Side-chain choices in a minibinder against a bacterial nucleotidyltransferase domain

The target was a bacterial protein containing a polymerase beta nucleotidyltransferase domain, and the sequence used may cover only one domain of it. The site spanned strands bearing aspartates, a nearby patch of phenylalanines, and a helix with alanines set among charged residues.

Target sequence: MQDIDITPDQRKILLDLLNDYLPDVMVWVYGSRIKGTARPQSDLDLAVFASAEQKRAVAALKEALEESQLPFRVDLFVWDEIPAQFRDNIQQAHVVLVNAHSS

Starting minibinder, 85 residues: VTVAQLVANPEVQKFKGRLVAPRKFEYLARKAKRKAKMYGYSLEQAIAFLLFLLRQEVEDQRIMREARRLTKGLSPEARRRRRKQ

The two are predicted to dock like this:
């Protein structure tokens, strides 16, 4: 059980969408929801380890998250697209939401 | 770092309005400020992060417009499933 500040119902909505659009892709949560500083309307920050071939699926997932019943915005970035200078902070402090073997 | 400092940057200003709607632009600027506070970014780093956010937004809009054009007439759910293929 990872300590991510979202409800079980919210976790299920999120996981269903992640599995539907990005099967077998590792997903990290970072930011306020894993630091204990989140408010109910705080963004949920995700880094997904999607491949370049999944770019359309990632864009569609972002749209599906916006249309979902989640009461907060989900900010989702593909790890390889994050500029290297901003990755260190995420590597130092994250929680694994989806642990998947990616090739 | 303040939102005013971030949005004053000439490269950032190129996105406001035409490329990114004003409401989304303000949201992304505030997000960049929050991340700068959270992670201790300098002004230059915060501007670079905001430019990253803005470029991602424009690219996402482009991808979704093309995908919607190719699936015109399908339900939103059907469009999302087709775009995953």
């Amino acid at each position: 059980m990872q300590d991510i500040d979202i409800t079980p119902d919210q976790r299920k909505i999120l996981l269903d969408l992640l599995n539907d659009y990005l099967p077998d892709v590792m997903v990290w949560v970072y930011g306020s929801r894993i630091k204990g500083t989140a408010r109910p309307q705080s963004d949920l920050d995700l880094a997904v380890f999607a491949s370049a071939e999944q770019k359309r699926a990632v864009a569609a997932l972002k749209e599906a998250l916006e249309e979902s019943q989640l009461p907060f915005r989900v900010d989702l970035f593909v790890w390889d697209e994050i500029p290297a200078q901003f990755r260190d902070n995420i590597q130092q402090a994250h929680v694994v939401l989806v642990n998947a073997h990616s090739s | 770092v303040t939102v005013a400092q971030l949005v004053a940057n000439p490269e950032v200003q190129k996105f406001k309005g035409r490329l990114v709607a004003p409401r989304k632009f303000e949201y992304l600027a505030r997000k960049a400020k929050r991340k700068a506070k959270m992670y201790g970014y300098s002004l230059e780093q915060a501007i670079a992060f905001l430019l990253f956010l803005l470029r991602q937004e424009v690219e996402d809009q482009r991808i979704m417009r093309e995908a919607r054009r190719l699936t015109k007439g399908l339900s939103p759910e059907a469009r999302r499933r087709r775009r995953k293929q």

All structures and outcomes here were computed, and none came from a binding assay. Each variant was made from the baseline, meaning the best design up to that point, and compared with it. Mutations always refer to the binder.

Arg82Ile was a better predicted binder than the start and became the baseline. The arginine, in helix 5, had no stable partner, whereas Ile82 made a backbone hydrogen bond to target Arg56. Since an isoleucine side chain cannot hydrogen bond, it may have helped by letting this segment settle differently. Elsewhere, binder Glu59 lost its salt bridge to target Lys55, and binder Lys24 no longer sat close to the similarly charged target Arg73.

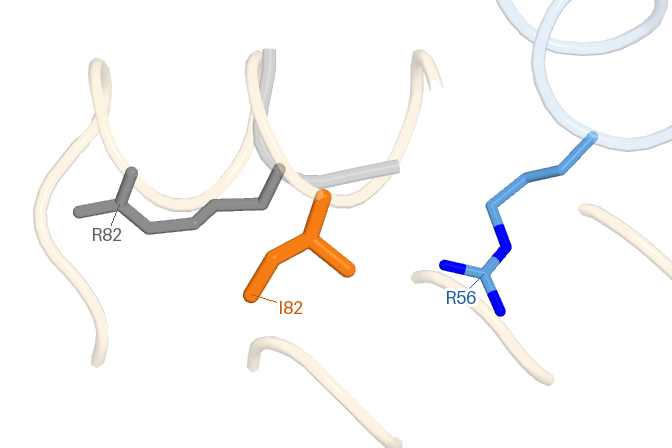
Arg82Ile beside target Arg56, with the old side chain in gray, the new one in orange and the target in blue. Only one of the repeated predictions is pictured each time, with dashes for its possible hydrogen bonds; some don't hold up in repeat predictions, and the text doesn't count them.

Lys35Ile scored level with the baseline and was not kept. The binder lysine, in helix 3, had formed a salt bridge with target Asp45, and isoleucine found nothing to replace it. That charge pair appeared dispensable.

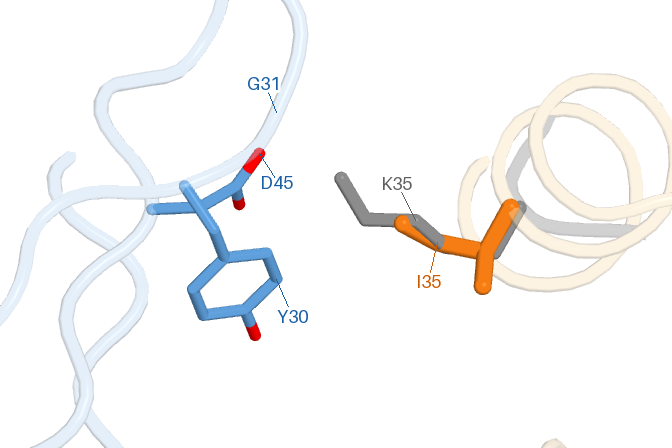
Lys35Ile with target Tyr30, Gly31 and Asp45.

With Lys31Asp+Phe49Tyr the modelled interface improved, and both mutations were carried forward. In helix 3, binder Lys31 had paired with target Asp43, Asp45 and Asp75, so aspartate put a negative charge against an acidic cluster. In helix 4, Tyr49 lay against target Phe86, as the phenylalanine had. The contacts did not explain the gain. Tyrosine may have outweighed an unfavorable charge, but neither mutation was tested alone.

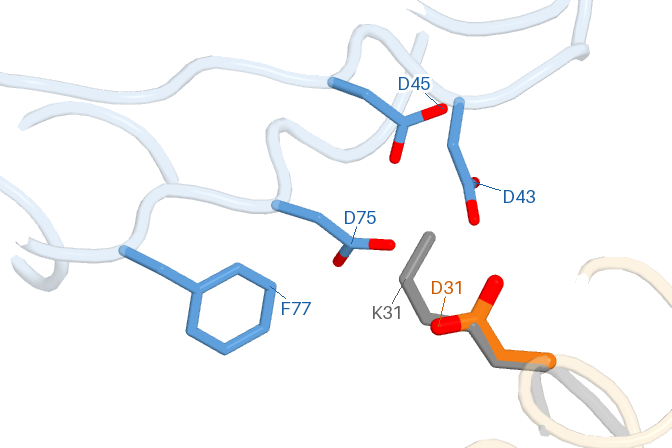
Lys31Asp with target Asp43, Asp45, Asp75 and Phe77.

Ala48Met+Asp60Leu made little difference to predicted binding, so the baseline stood. Both sat in helix 4. Methionine shifted the contact at position 48 from target Phe86 to Gln85, while leucine traded a salt bridge with target Lys62 for nonpolar contact with Ala59 and Lys62. The backbone hydrogen bond from binder Ile82 also disappeared, so gains and losses may have cancelled.

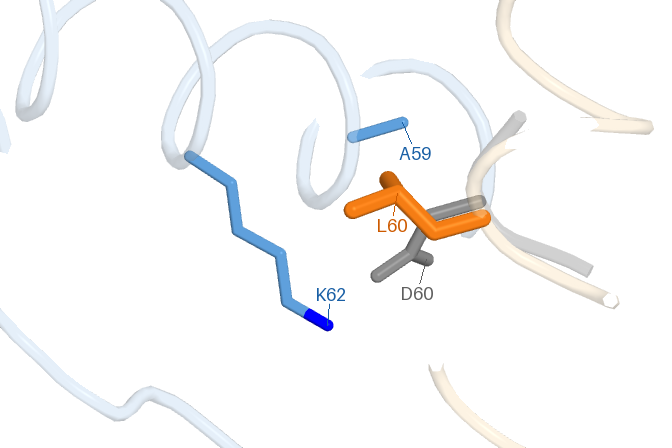
Asp60Leu beside target Ala59 and Lys62.

Tyr49Ala was predicted to bind more weakly and was dropped. Alanine still reached target Phe86, but a methyl group covers much less of a ring than another ring does, which probably accounted for the loss. Binder Gln56 also lost touch with target Phe77, and new salt bridges from binder Arg34 and Lys35 to target Asp75 did not make up the difference.

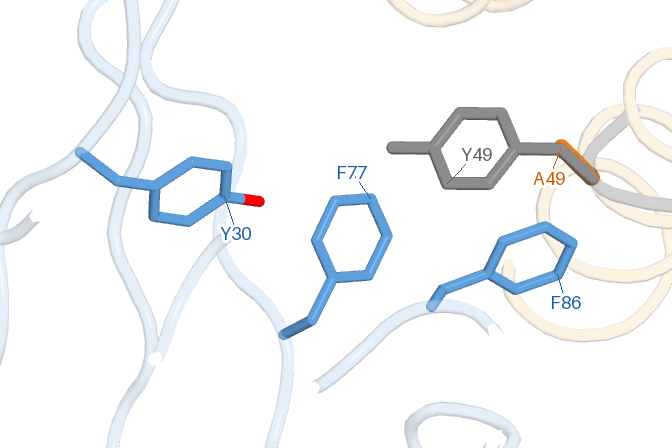
Tyr49Ala with target Tyr30, Phe77 and Phe86.

Asp31Leu+Arg34Lys+Arg68Glu scored about the same as the baseline and was set aside. Leu31 removed the acid from the target's aspartate cluster and rested against Asp75, Lys34 preserved the salt bridge to target Asp43, and Glu68 gave up the one to target Glu63. Relieving the repulsion brought no net benefit in this combination.

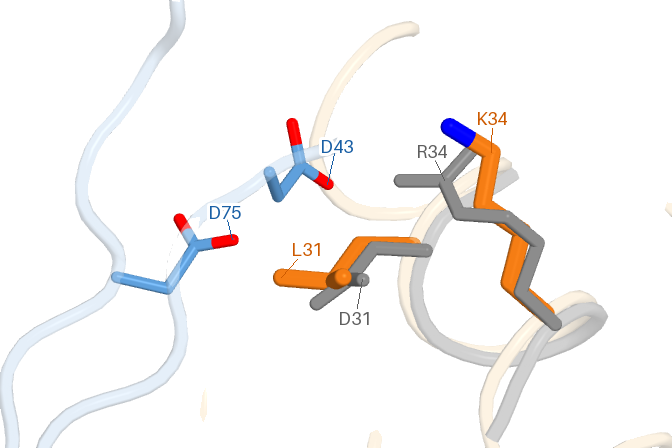
Asp31Leu and Arg34Lys with target Asp43 and Asp75.

With Tyr39Gly+Arg83Lys+Lys84His the modelled interface deteriorated sharply, and the variant was discarded. Gly39 lost the tyrosine's contact with target Asn89, and His84 only grazed target Asp20 and Tyr21, forfeiting the salt bridge to Asp20. Lys83 gained a main-chain hydrogen bond with target Ala57 and contact with Ala60. Glycine could have loosened helix 3 as well as removing surface, although the blame could not be assigned to one mutation.

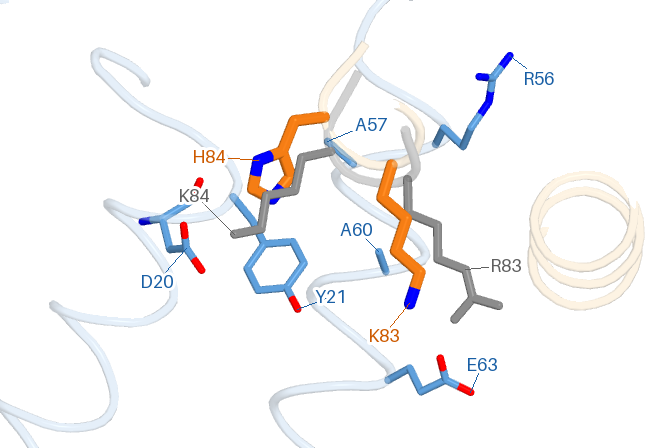
Arg83Lys and Lys84His with target Asp20, Tyr21, Ala57 and Ala60.

Ala48Met+Gln85Phe scored below the baseline and was not retained. Met48 again touched target Gln85 in place of Phe86. At the binder's C terminus, the glutamine had brushed target Glu53 and Arg56, while phenylalanine made no lasting contact. An unpartnered hydrophobic ring was a plausible cost, but methionine may have contributed too.

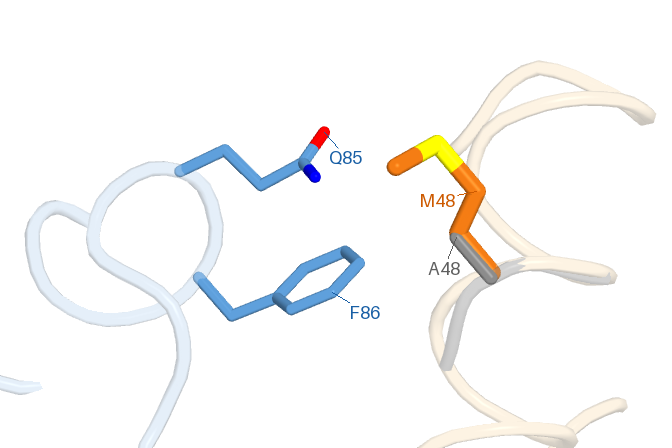
Ala48Met beside target Gln85 and Phe86.

Asp31Lys+Leu53Met+Arg83Val was predicted to bind more tightly and became the baseline. The restored Lys31 recovered its salt bridges to target Asp43, Asp45 and Asp75, and Met53 took over leucine's place against target Phe77. Where Arg83 had only skimmed the surface, Val83 formed a main-chain hydrogen bond with target Ala57 and nestled against Ala60. Both the charge match and the closer fit made chemical sense, though their shares were not separated.

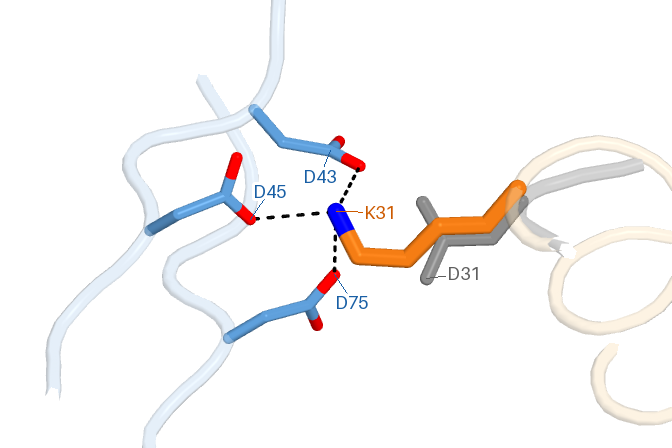
Asp31Lys with target Asp43, Asp45 and Asp75.

Gln45Met+Val83Met was a comparable predicted binder and was not adopted. Met45 made fuller contact with target Gln85 and Phe86, while Met83 kept the bond to target Ala57 but lost contact with Ala60. That main-chain bond had now appeared with lysine, valine and methionine, so it was not specific to one side chain.

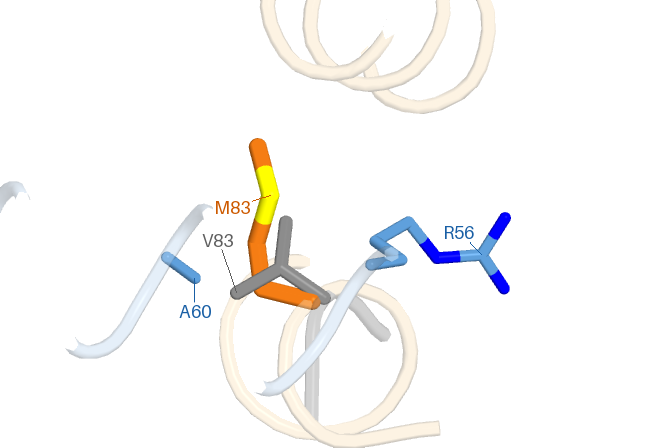
Val83Met with target Arg56 and Ala60.

Glu59Pro+Leu70Ala was a far poorer predicted binder and was rejected. The original residues had made only glancing contact with target Lys55 and Arg56, respectively. The damage showed elsewhere: binder Ala67 left target Arg56, and binder Ile82 and Val83 lost their backbone hydrogen bonds to the target. Proline lacks the amide hydrogen a helix needs, so it probably distorted helix 4, though shortening Leu70 could also have disturbed the fold.

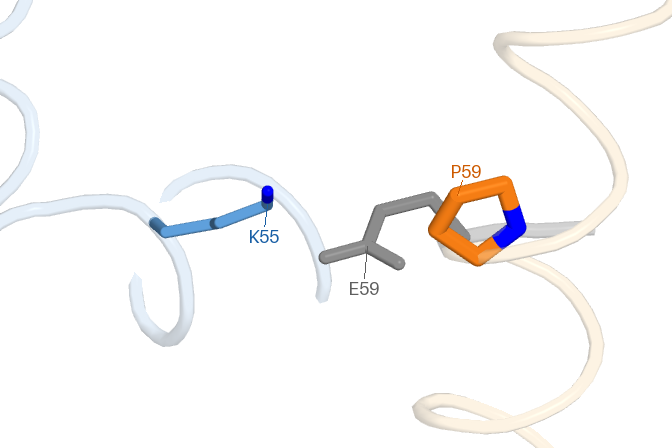
Glu59Pro beside target Lys55.

Tyr27Arg+Met38Leu left predicted binding essentially unchanged, and the baseline stayed. Arg27 lost the tyrosine's hydrogen bonds to target Asp43 and Asp75 and brought a positive charge near target Arg73. Leu38 still touched target Gly31 and Lys35, but no longer Ser32. Binder Tyr39 may have compensated by hydrogen bonding to the backbone of target Gly31 and leaning on target Lys35.

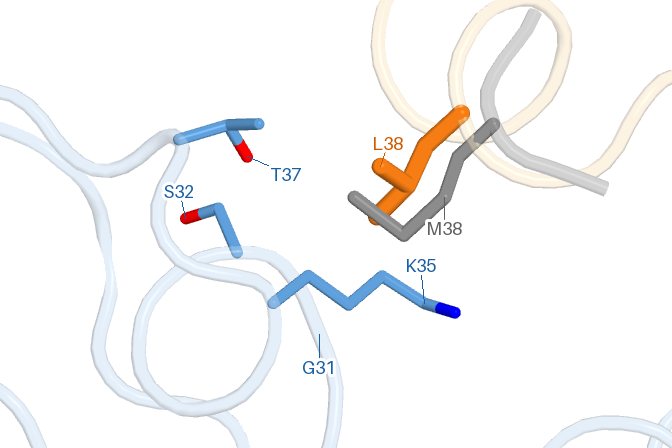
Met38Leu with target Gly31, Ser32, Lys35 and Thr37.

Arg68Thr scored on a par with the baseline and was not carried forward. It removed the salt bridge from helix 4 to target Glu63. As a single mutation, it was fairly direct evidence that this pair added little, as is common when water competes for the charges.

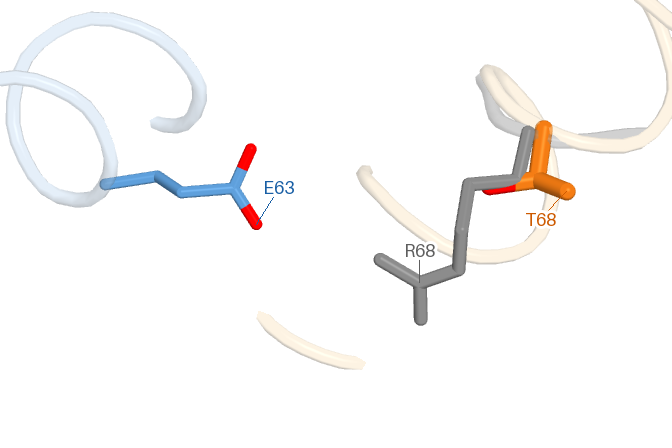
Arg68Thr beside target Glu63.

Ile63Glu was a poorer predicted binder and was dropped. The isoleucine, in helix 4, had fitted against target Lys55, Arg56 and Ala59. Glutamate stayed against Lys55 and Ala59 and formed a salt bridge with Arg56, but binder Ile82 lost its backbone bond to that arginine. Despite the positive charges nearby, this spot seemed to prefer a nonpolar side chain, perhaps because lysine and arginine also offer long hydrocarbon stems.

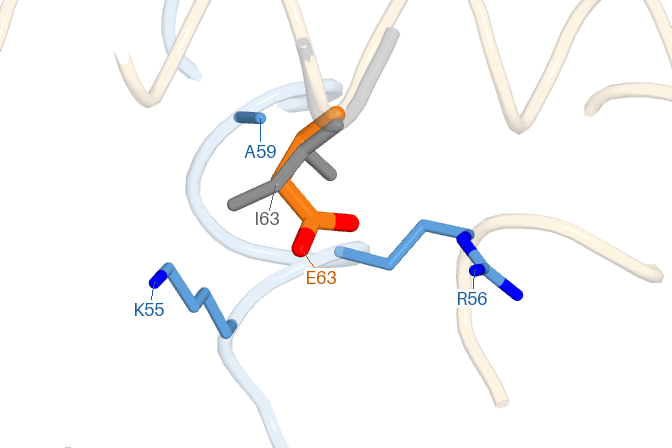
Ile63Glu with target Lys55, Arg56 and Ala59.

With Tyr27Leu+Arg34Val the modelled interface fared about the same, and neither was kept. Leu27 stayed against target Arg73 without the hydrogen bonds to Asp43 and Asp75. Val34 lost the salt bridge to target Asp43, and binder Lys31 lost its link to target Asp45. New contacts from binder Tyr39 to target Lys35 and from binder Gln56 to target Lys62 may have offset this.

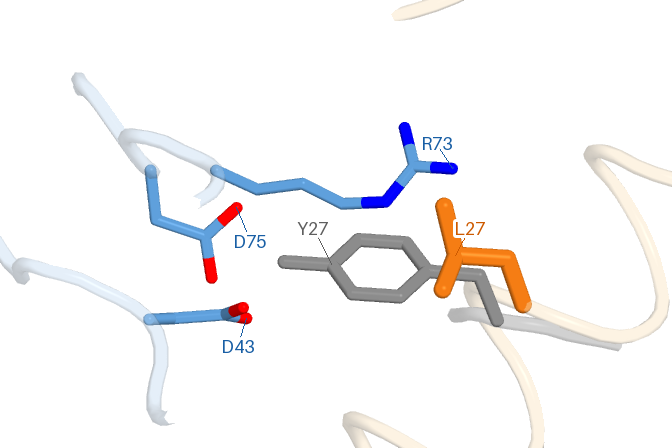
Tyr27Leu with target Asp43, Arg73 and Asp75.

Leu70Ile+Lys84Leu scored much like the baseline, which was retained. Position 70 remained at the fringe of target Arg56. Leu84 surrendered the salt bridge to target Asp20 but kept contact with Tyr21 and added Ala57, suggesting that nonpolar contact could stand in for charge there.

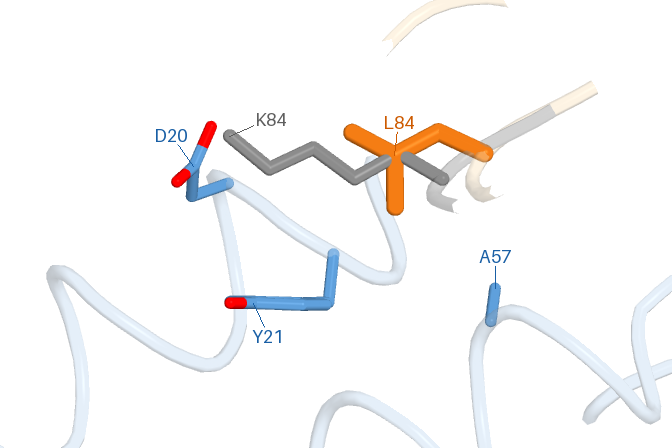
Lys84Leu with target Asp20, Tyr21 and Ala57.

The best design overall carried Phe49Tyr+Leu53Met+Arg82Ile+Arg83Val, with Lys31 as in the start. It was a far better predicted binder than the starting design, and its interface was modelled with confidence.

Final sequence: VTVAQLVANPEVQKFKGRLVAPRKFEYLARKAKRKAKMYGYSLEQAIAYLLFMLRQEVEDQRIMREARRLTKGLSPEARRRIVKQ

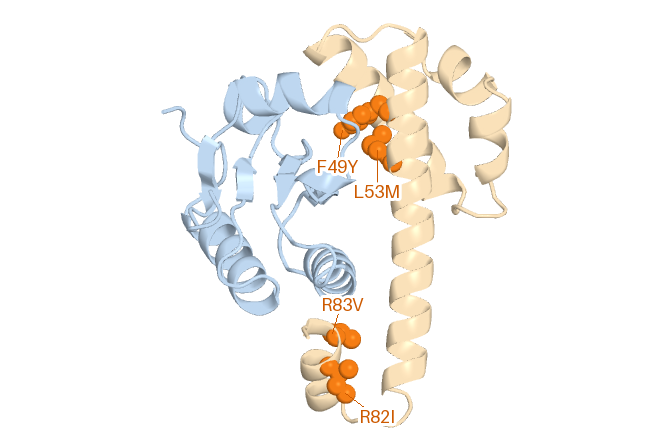
The final complex, with the target in pale blue, the binder in pale orange and the side chains that differ from the start as orange spheres.

Taken together, the predictions favored a largely nonpolar face on binder helix 4. The clearest evidence was for an aromatic ring at position 49 against target Phe86 and a hydrophobic residue at 63 beside target Lys55, Arg56 and Ala59. Binder Phe52, which was never varied, and Met53 covered target Phe77. In helix 5, isoleucine was preferred to arginine at 82, and valine at 83 belonged to an improved combination, both making backbone hydrogen bonds to the target.

Binder Lys31 complemented the target's aspartates, although the case for that charge was mixed. Salt bridges from binder positions 35 and 68 were expendable, as were those from 34, 60 and 84 in the combinations tried. The predictions argued against a small residue at 49 or an acid at 63 and, less directly, against proline at 59, glycine at 39 or an unpartnered aromatic ring at the C terminus.